# Mutating a helical minibinder against an archaeal transcriptional regulator

The surface covered by this binder was a long, mostly helical stretch of aliphatic and aromatic side chains, interspersed with charged ones. It belonged to a winged helix-turn-helix transcriptional regulator from a Candidatus Lokiarchaeota archaeon, and the 76-residue minibinder laid two helices against it.

Target sequence: MNTIEEFDAEIETIEKDIFKFLMSYSLFIGQKATFITIKIYFITRKSLTQEKLKELTGFSRGTISQEIQKLISMDLIEKTGVSNTGEITYTMKNPVIAFIHSFRDLTSDISKFANKINAVKEDIEMEKEEIENLHGFDRVYQLVNTLANSIPFSLELIKMIEKELAKYQEE

Starting binder: NELEKFEKLLKVIFKKMGKMLKKHLKNVDENPDDDETPEQVEAQKAFIKLNYSALYPYLKGKYALFAIGDLYEKKQ

Structure prediction before any mutation:
């Protein structure tokens, strides 16, 4: 019986609960769910095969291969072994560095979201006289303005966190 | 040692987040746009609070993931 590759059930439950929360925030700002899921499993498990990832995630083999190649291209994981049947093991070198990279991605994604919201606001304002009497305009315009006015605070917060995390690499 | 280094950074980040939240909420109260209603000001503050309340557990979750990974590695 081979149980050395499995987390205890209680720890796996905690892992999945944390994952649900992290995914909710990530999806809110537009991050790709499949990439985040696979990266998180590498952070906790460190060494994984495509078959183990398929077992953990339920994603298609094509999806898993695609996200692994992306992680390799970012120098976050590497090939570390090949089994007798040709099954490749991938390993995350430094999970803390991978987390710091994820936070830079978060900063970038929030900045892109800010740009999109401001563009939508500008579009609405150019057409305002033509559309302001349509049903739903006030609610959409108020939402867009609330987001546009609030995102700079989110950016300031995320940039402060990124700046502090960058100190991890200052030795 | 790497987990301990990360934990120290998180303590600093959480302290700064607390100060920054107070600053952001004060800024909203003191600098409303001319045509914002009280309801719109409260919506903006709720969005700010939501972002902070989501980020505290997000950062704690990342620490917990690293702790789980460290524990798993030591069991091997």

All structures were modeled, so every effect on binding is a prediction rather than a measurement. Each candidate was made from the best design so far, called the template.

## K16A

Binder K16, in helix 1, lay against target M160 and formed a salt bridge with E164, close to the like charge of K167. The alanine was flagged for a large predicted loss of affinity. The binder could no longer be placed reliably, so a need for lysine's reach and charge remained an inference.

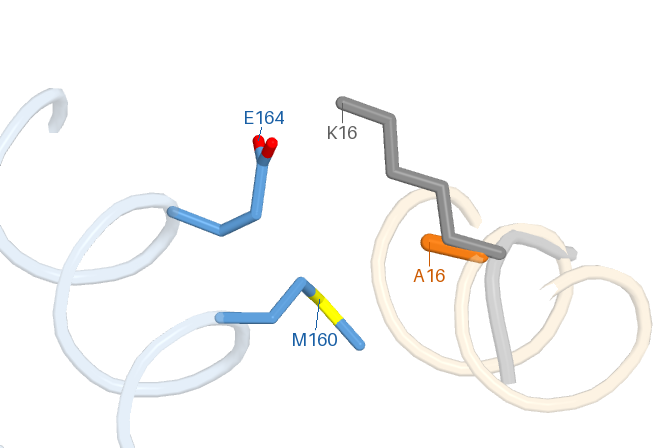
K16A beside target M160 and E164, with the old side chain gray, the new one orange and target residues blue. In every panel, a dashed line is a polar contact in that particular model; the discussion ignores those that don't recur across predictions.

## K62W

Binder K62, in helix 2, touched target L22 and F99. Tryptophan was predicted to benefit binding, and this candidate became the template. The indole kept those neighbors and added target I43, probably suiting the oily patch better than a charged amine had.

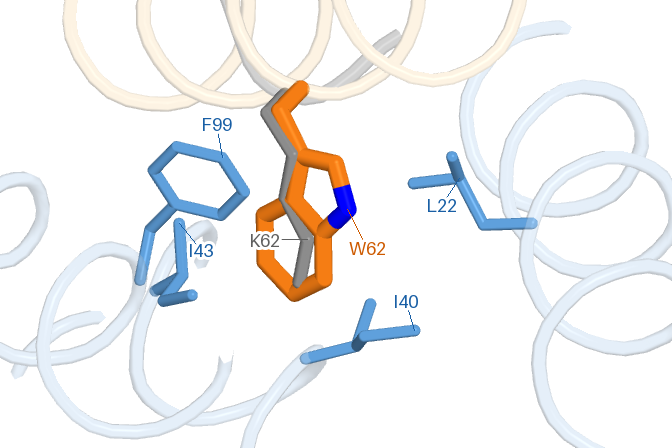
K62W with target L22, I40, I43 and F99.

## N27E

Binder N27 rested on target F153. The variant's computed binding paralleled the template's, and it was not kept. Glutamate preserved the ring contact and came near target E156, with no evident net cost from the like charges.

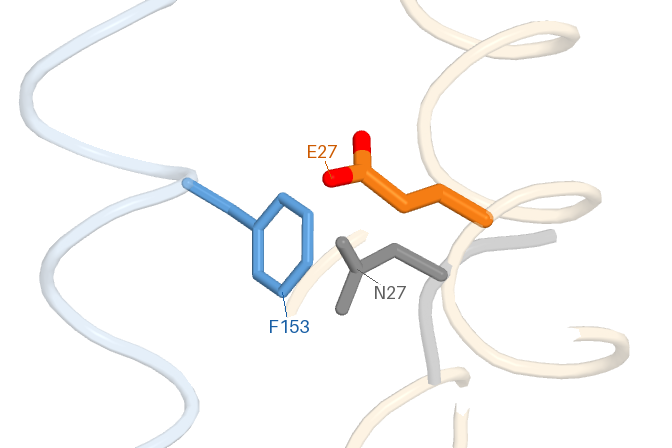
N27E next to target F153.

## M20H+F66L+Y72V

Binder M20 touched target E156, L157 and M160, while F66 sat among target I43, P95, V96 and F99. Binder Y72 met target I11, T44 and R45, hydrogen-bonding to E15 and R45. There was reason to expect weaker binding, so the template stayed. Histidine lost target M160, leucine lost F99, and valine only grazed T44. Reduced packing was a plausible cause, though no single mutation could be blamed.

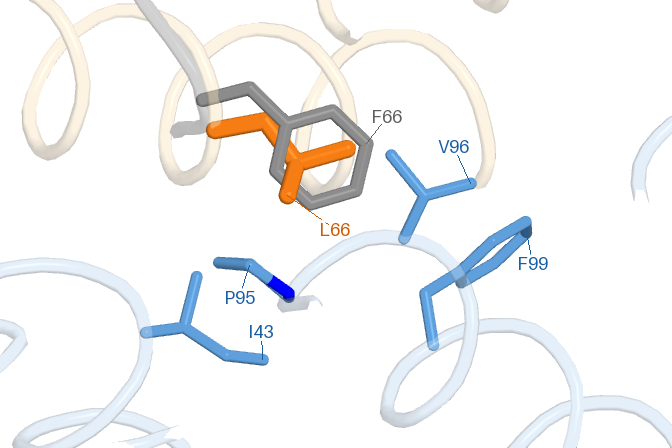
F66L among target I43, P95, V96 and F99.

## N51F+A54F+P57G+L65I

In helix 2, N51 hydrogen-bonded to target S154, and the A54 backbone to target Y25. Binder P57 touched target F21, and L65 met target I18, L22 and I40. Affinity was estimated to be higher than the template's, and all four mutations were carried forward.

F51 now reached target I110, S154, L157 and I158, and F54 covered target Y25, F28 and L106. I65 settled among target I18, F19, I40, I43 and T44, while G57 made little contact. Burying more nonpolar surface probably helped, but the credit belonged to the set.

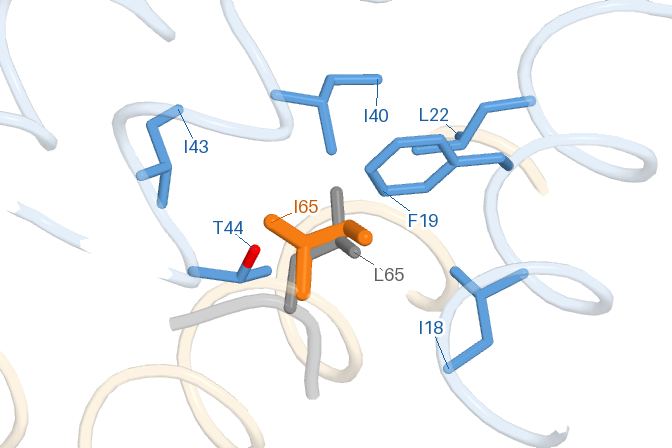
L65I with target I18, F19, L22, I40, I43 and T44.

## F6Y+I48L+F51D

Binder F6 touched target V96 and F99, I48 met target S150 and F153, and F51 filled the site around target I110. This set was flagged for a possible affinity loss and dropped. Tyrosine added target L165, and leucine lost S150. Aspartate hydrogen-bonded to target S154 but gave up I110, L157 and I158, probably a poor trade for a charge that is costly to desolvate.

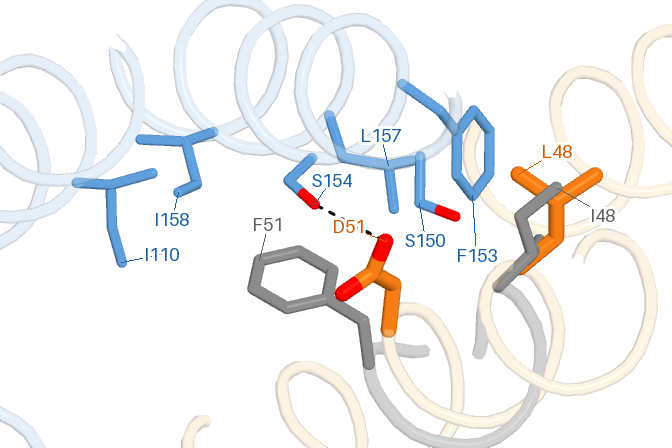
F51D and I48L with target I110, S150, F153, S154, L157 and I158.

## Q44L+K60M+Y72R

Binder Q44 lay on target N149 and S150, hydrogen-bonding to the N149 backbone. Binder K60 had no lasting target partner, and Y72 now touched target F7, R45 and K46. Together the mutations were predicted to benefit binding, giving a new template.

L44 kept the packing without the hydrogen bond, and M60 stayed off the interface. R72 touched target I11 and formed a salt bridge with E15, though beside the positive R45. These mixed changes did not reveal which mutation helped.

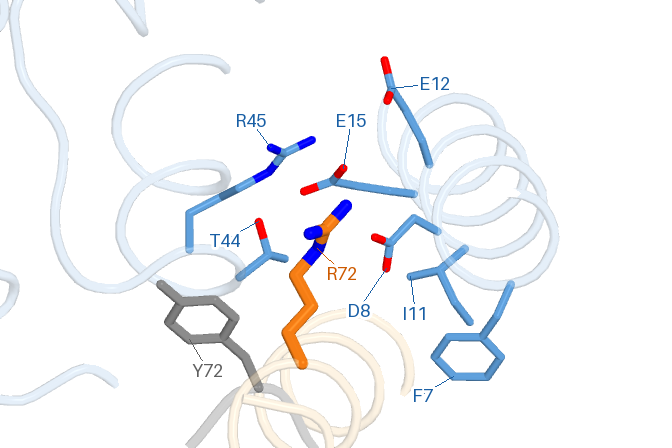
Y72R near target F7, I11, E15 and R45.

## H24D+F51L+F54Y+L55F

Binder H24 touched target F153 and hydrogen-bonded to E156. F51 occupied the target's I110 site, F54 covered target Y25, I29 and L106, and L55 touched target L157. In modeled binding, the variant underperformed the template.

D24 put a negative charge beside target E156, L51 lost target I110 and I158, and Y54 kept only target Y25. F55 gained target F103 and I158, apparently too little to compensate.

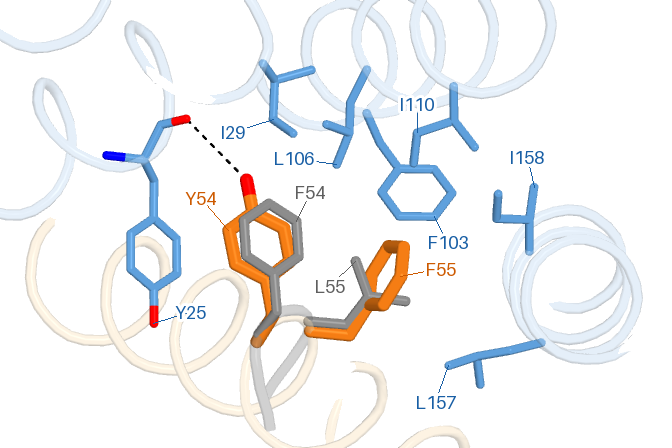
L55F and F54Y with target Y25, I29, F103, L106, L157 and I158.

## K5E+I48T+Y58R+F66L

Binder K5 grazed target V96 and Y168, I48 touched target F153, and F66 spanned target I43, P95, V96 and F99. Binder Y58 nestled among target L22, Y25, F103 and L106, hydrogen-bonding to the S102 backbone. There was reason to expect much weaker binding.

R58 merely brushed target F28 and L106, L66 lost target I43, E5 found no steady partner, and T48 kept its neighbor. Emptying the tyrosine's site was a likely contributor, though not isolated.

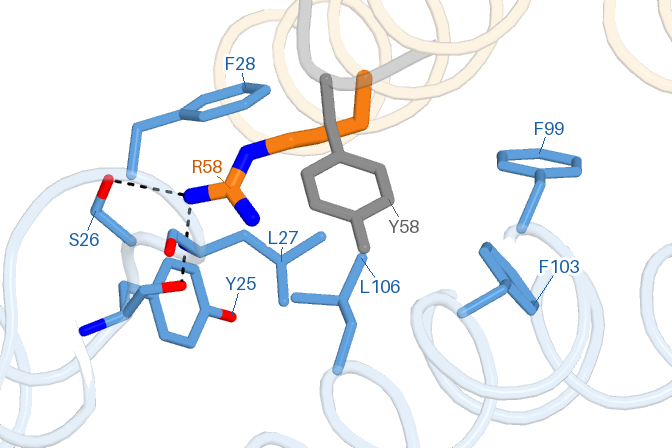
Y58R with target Y25, F28, F103 and L106.

## R72Y

Binder R72 lay against target I11 and R45 and paired with E15. With tyrosine restored, estimated affinity was close to the template's, and arginine stayed. Tyrosine replaced the salt bridge with packing against target T44 and a hydrogen bond to R45. The tie suggested that the earlier predicted gain owed more to Q44L, K60M or both.

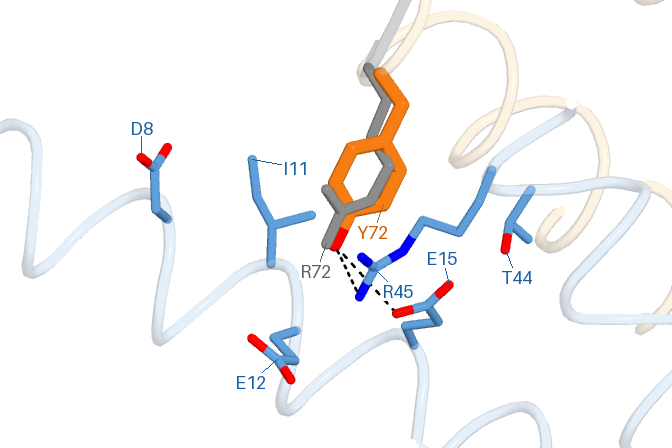
R72Y near target I11, E15, T44 and R45.

## E2G

Binder E2, at the start of helix 1, touched target P95. Glycine was flagged as likely to leave predicted affinity unchanged, and was not adopted. It only skimmed target P95 and V96, suggesting that the glutamate had contributed little.

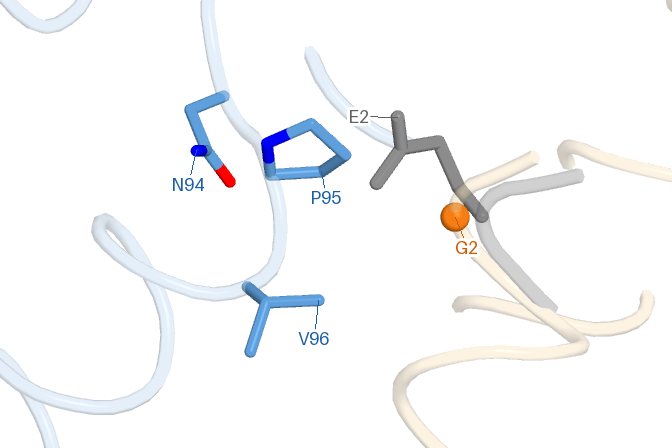
E2G beside target N94, P95 and V96.

## A43Q

Binder A43 scarcely reached target T146. Glutamine was predicted to be neutral for binding, so alanine stayed. The longer side chain lay on target T146 and hydrogen-bonded to it and Q142, perhaps only replacing bonds otherwise made with water.

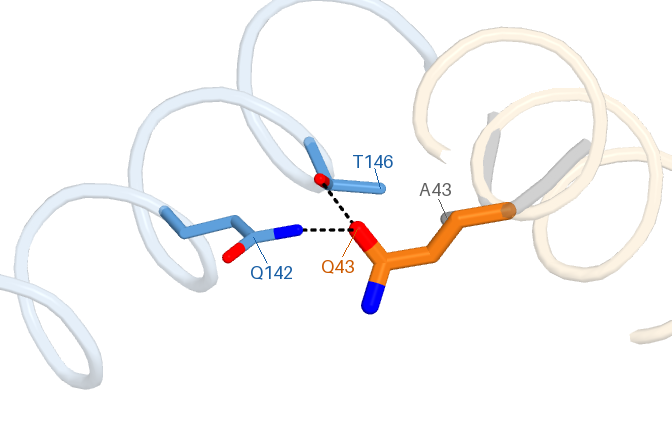
A43Q with target Q142 and T146.

## K75V

Binder K75, near the C terminus, touched target F7 and formed a salt bridge with D8. The variant's computed binding paralleled that of the template, which was retained. Valine kept the ring contact, and binder R72 took over the pairing with target D8, possibly offsetting the loss.

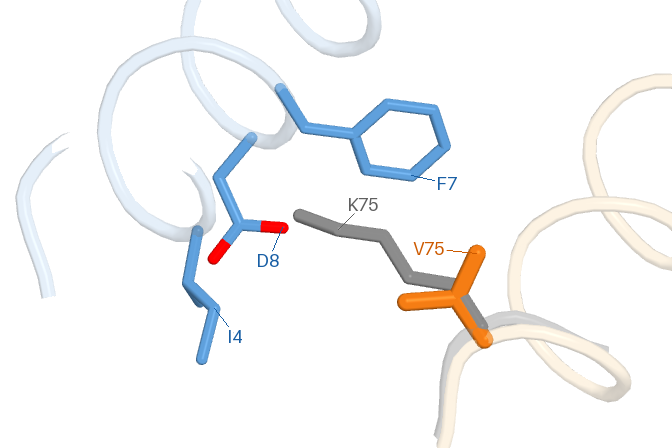
K75V beside target I4, F7 and D8.

## I13N+Y58N+I65K

Binder I13 touched target I161 and E164, Y58 filled the site around target Y25 and F103, and I65 sat in the cluster around target I18 and I40. Far weaker binding was to be expected from this candidate. No dependable bound arrangement emerged, presumably because polar or charged groups had replaced nonpolar packing on both helices.

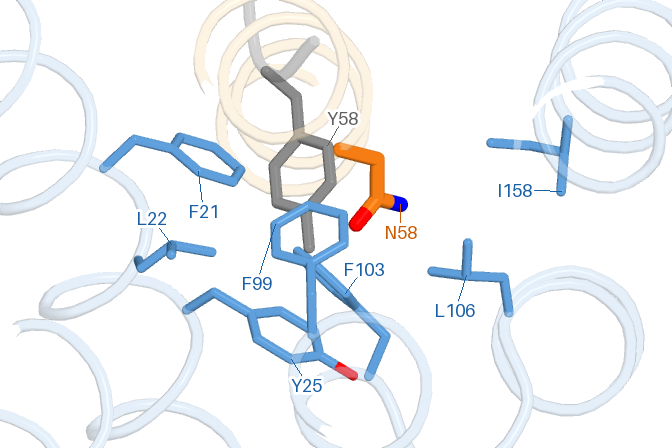
Y58N among target L22, Y25, F103 and L106.

## M20F+F51M+I68Q+G69L

Binder M20 met target E156, L157 and M160, and F51 occupied the target's I110 site. I68 touched target I14, E15, I18 and T44, while G69 grazed target I43 and T44. Affinity was estimated to be far below the template's.

F20 exchanged target M160 for F153, and L69 leaned on target I43. M51 kept only target S154 and Q68 disengaged, losses that probably outweighed the additions.

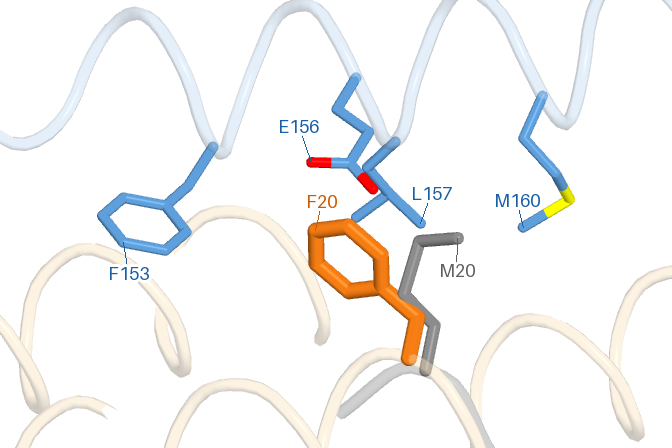
M20F with target F153, E156, L157 and M160.

## V28M+F54N+F66Y

Binder V28 touched target F153, F54 covered target Y25, I29 and L106, and F66 sat by target I43, P95, V96 and F99. The set was flagged for a large predicted affinity loss. M28 lost steady contact and N54 kept only target Y25. Y66 retained its neighbors and hydrogen-bonded to the backbone of target P95, so the contacts pointed more toward the other mutations without clearing this one.

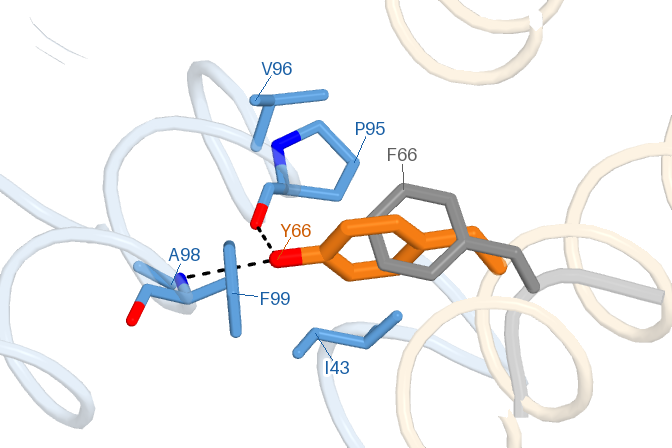
F66Y with target I43, P95, V96 and F99.

## K62W+N51F+A54F+P57G+L65I+Q44L+K60M+Y72R

The best design was the seventh candidate, which carried all these mutations. It had a confidently modeled interface and was predicted to bind far better than the start.

Final binder: NELEKFEKLLKVIFKKMGKMLKKHLKNVDENPDDDETPEQVEALKAFIKLFYSFLYGYLMGWYAIFAIGDLREKKQ

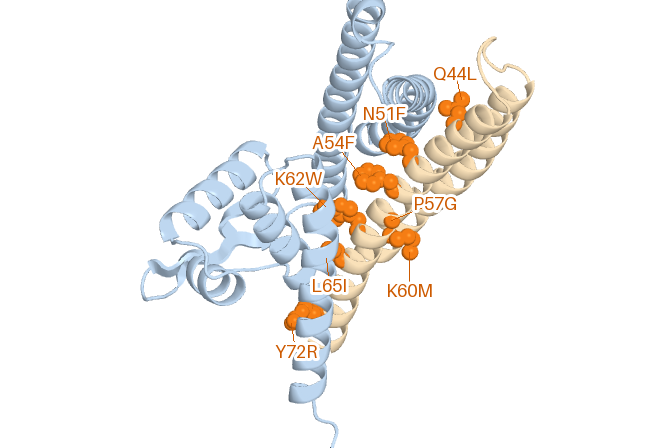
The final complex, with the target pale blue, the binder pale orange and mutated side chains as orange spheres.

The predictions favored a hydrophobic face along binder helix 2, with aromatics at F51, F54, Y58, W62 and F66 and branched aliphatics at I65 and I68. Only tryptophan at 62 was shown to help on its own; the others were judged in combinations. On helix 1, they favored keeping K16 opposite target E164 and, less certainly, I13, M20 and H24.

Binder positions 2, 27, 43 and 75 tolerated the substitutions tried, and 72 took arginine or tyrosine. Extra hydrogen bonds from position 43 brought no predicted gain. The changes to avoid were trimming K16 to alanine and putting smaller, polar or charged side chains in place of helix 2's aromatic and aliphatic anchors.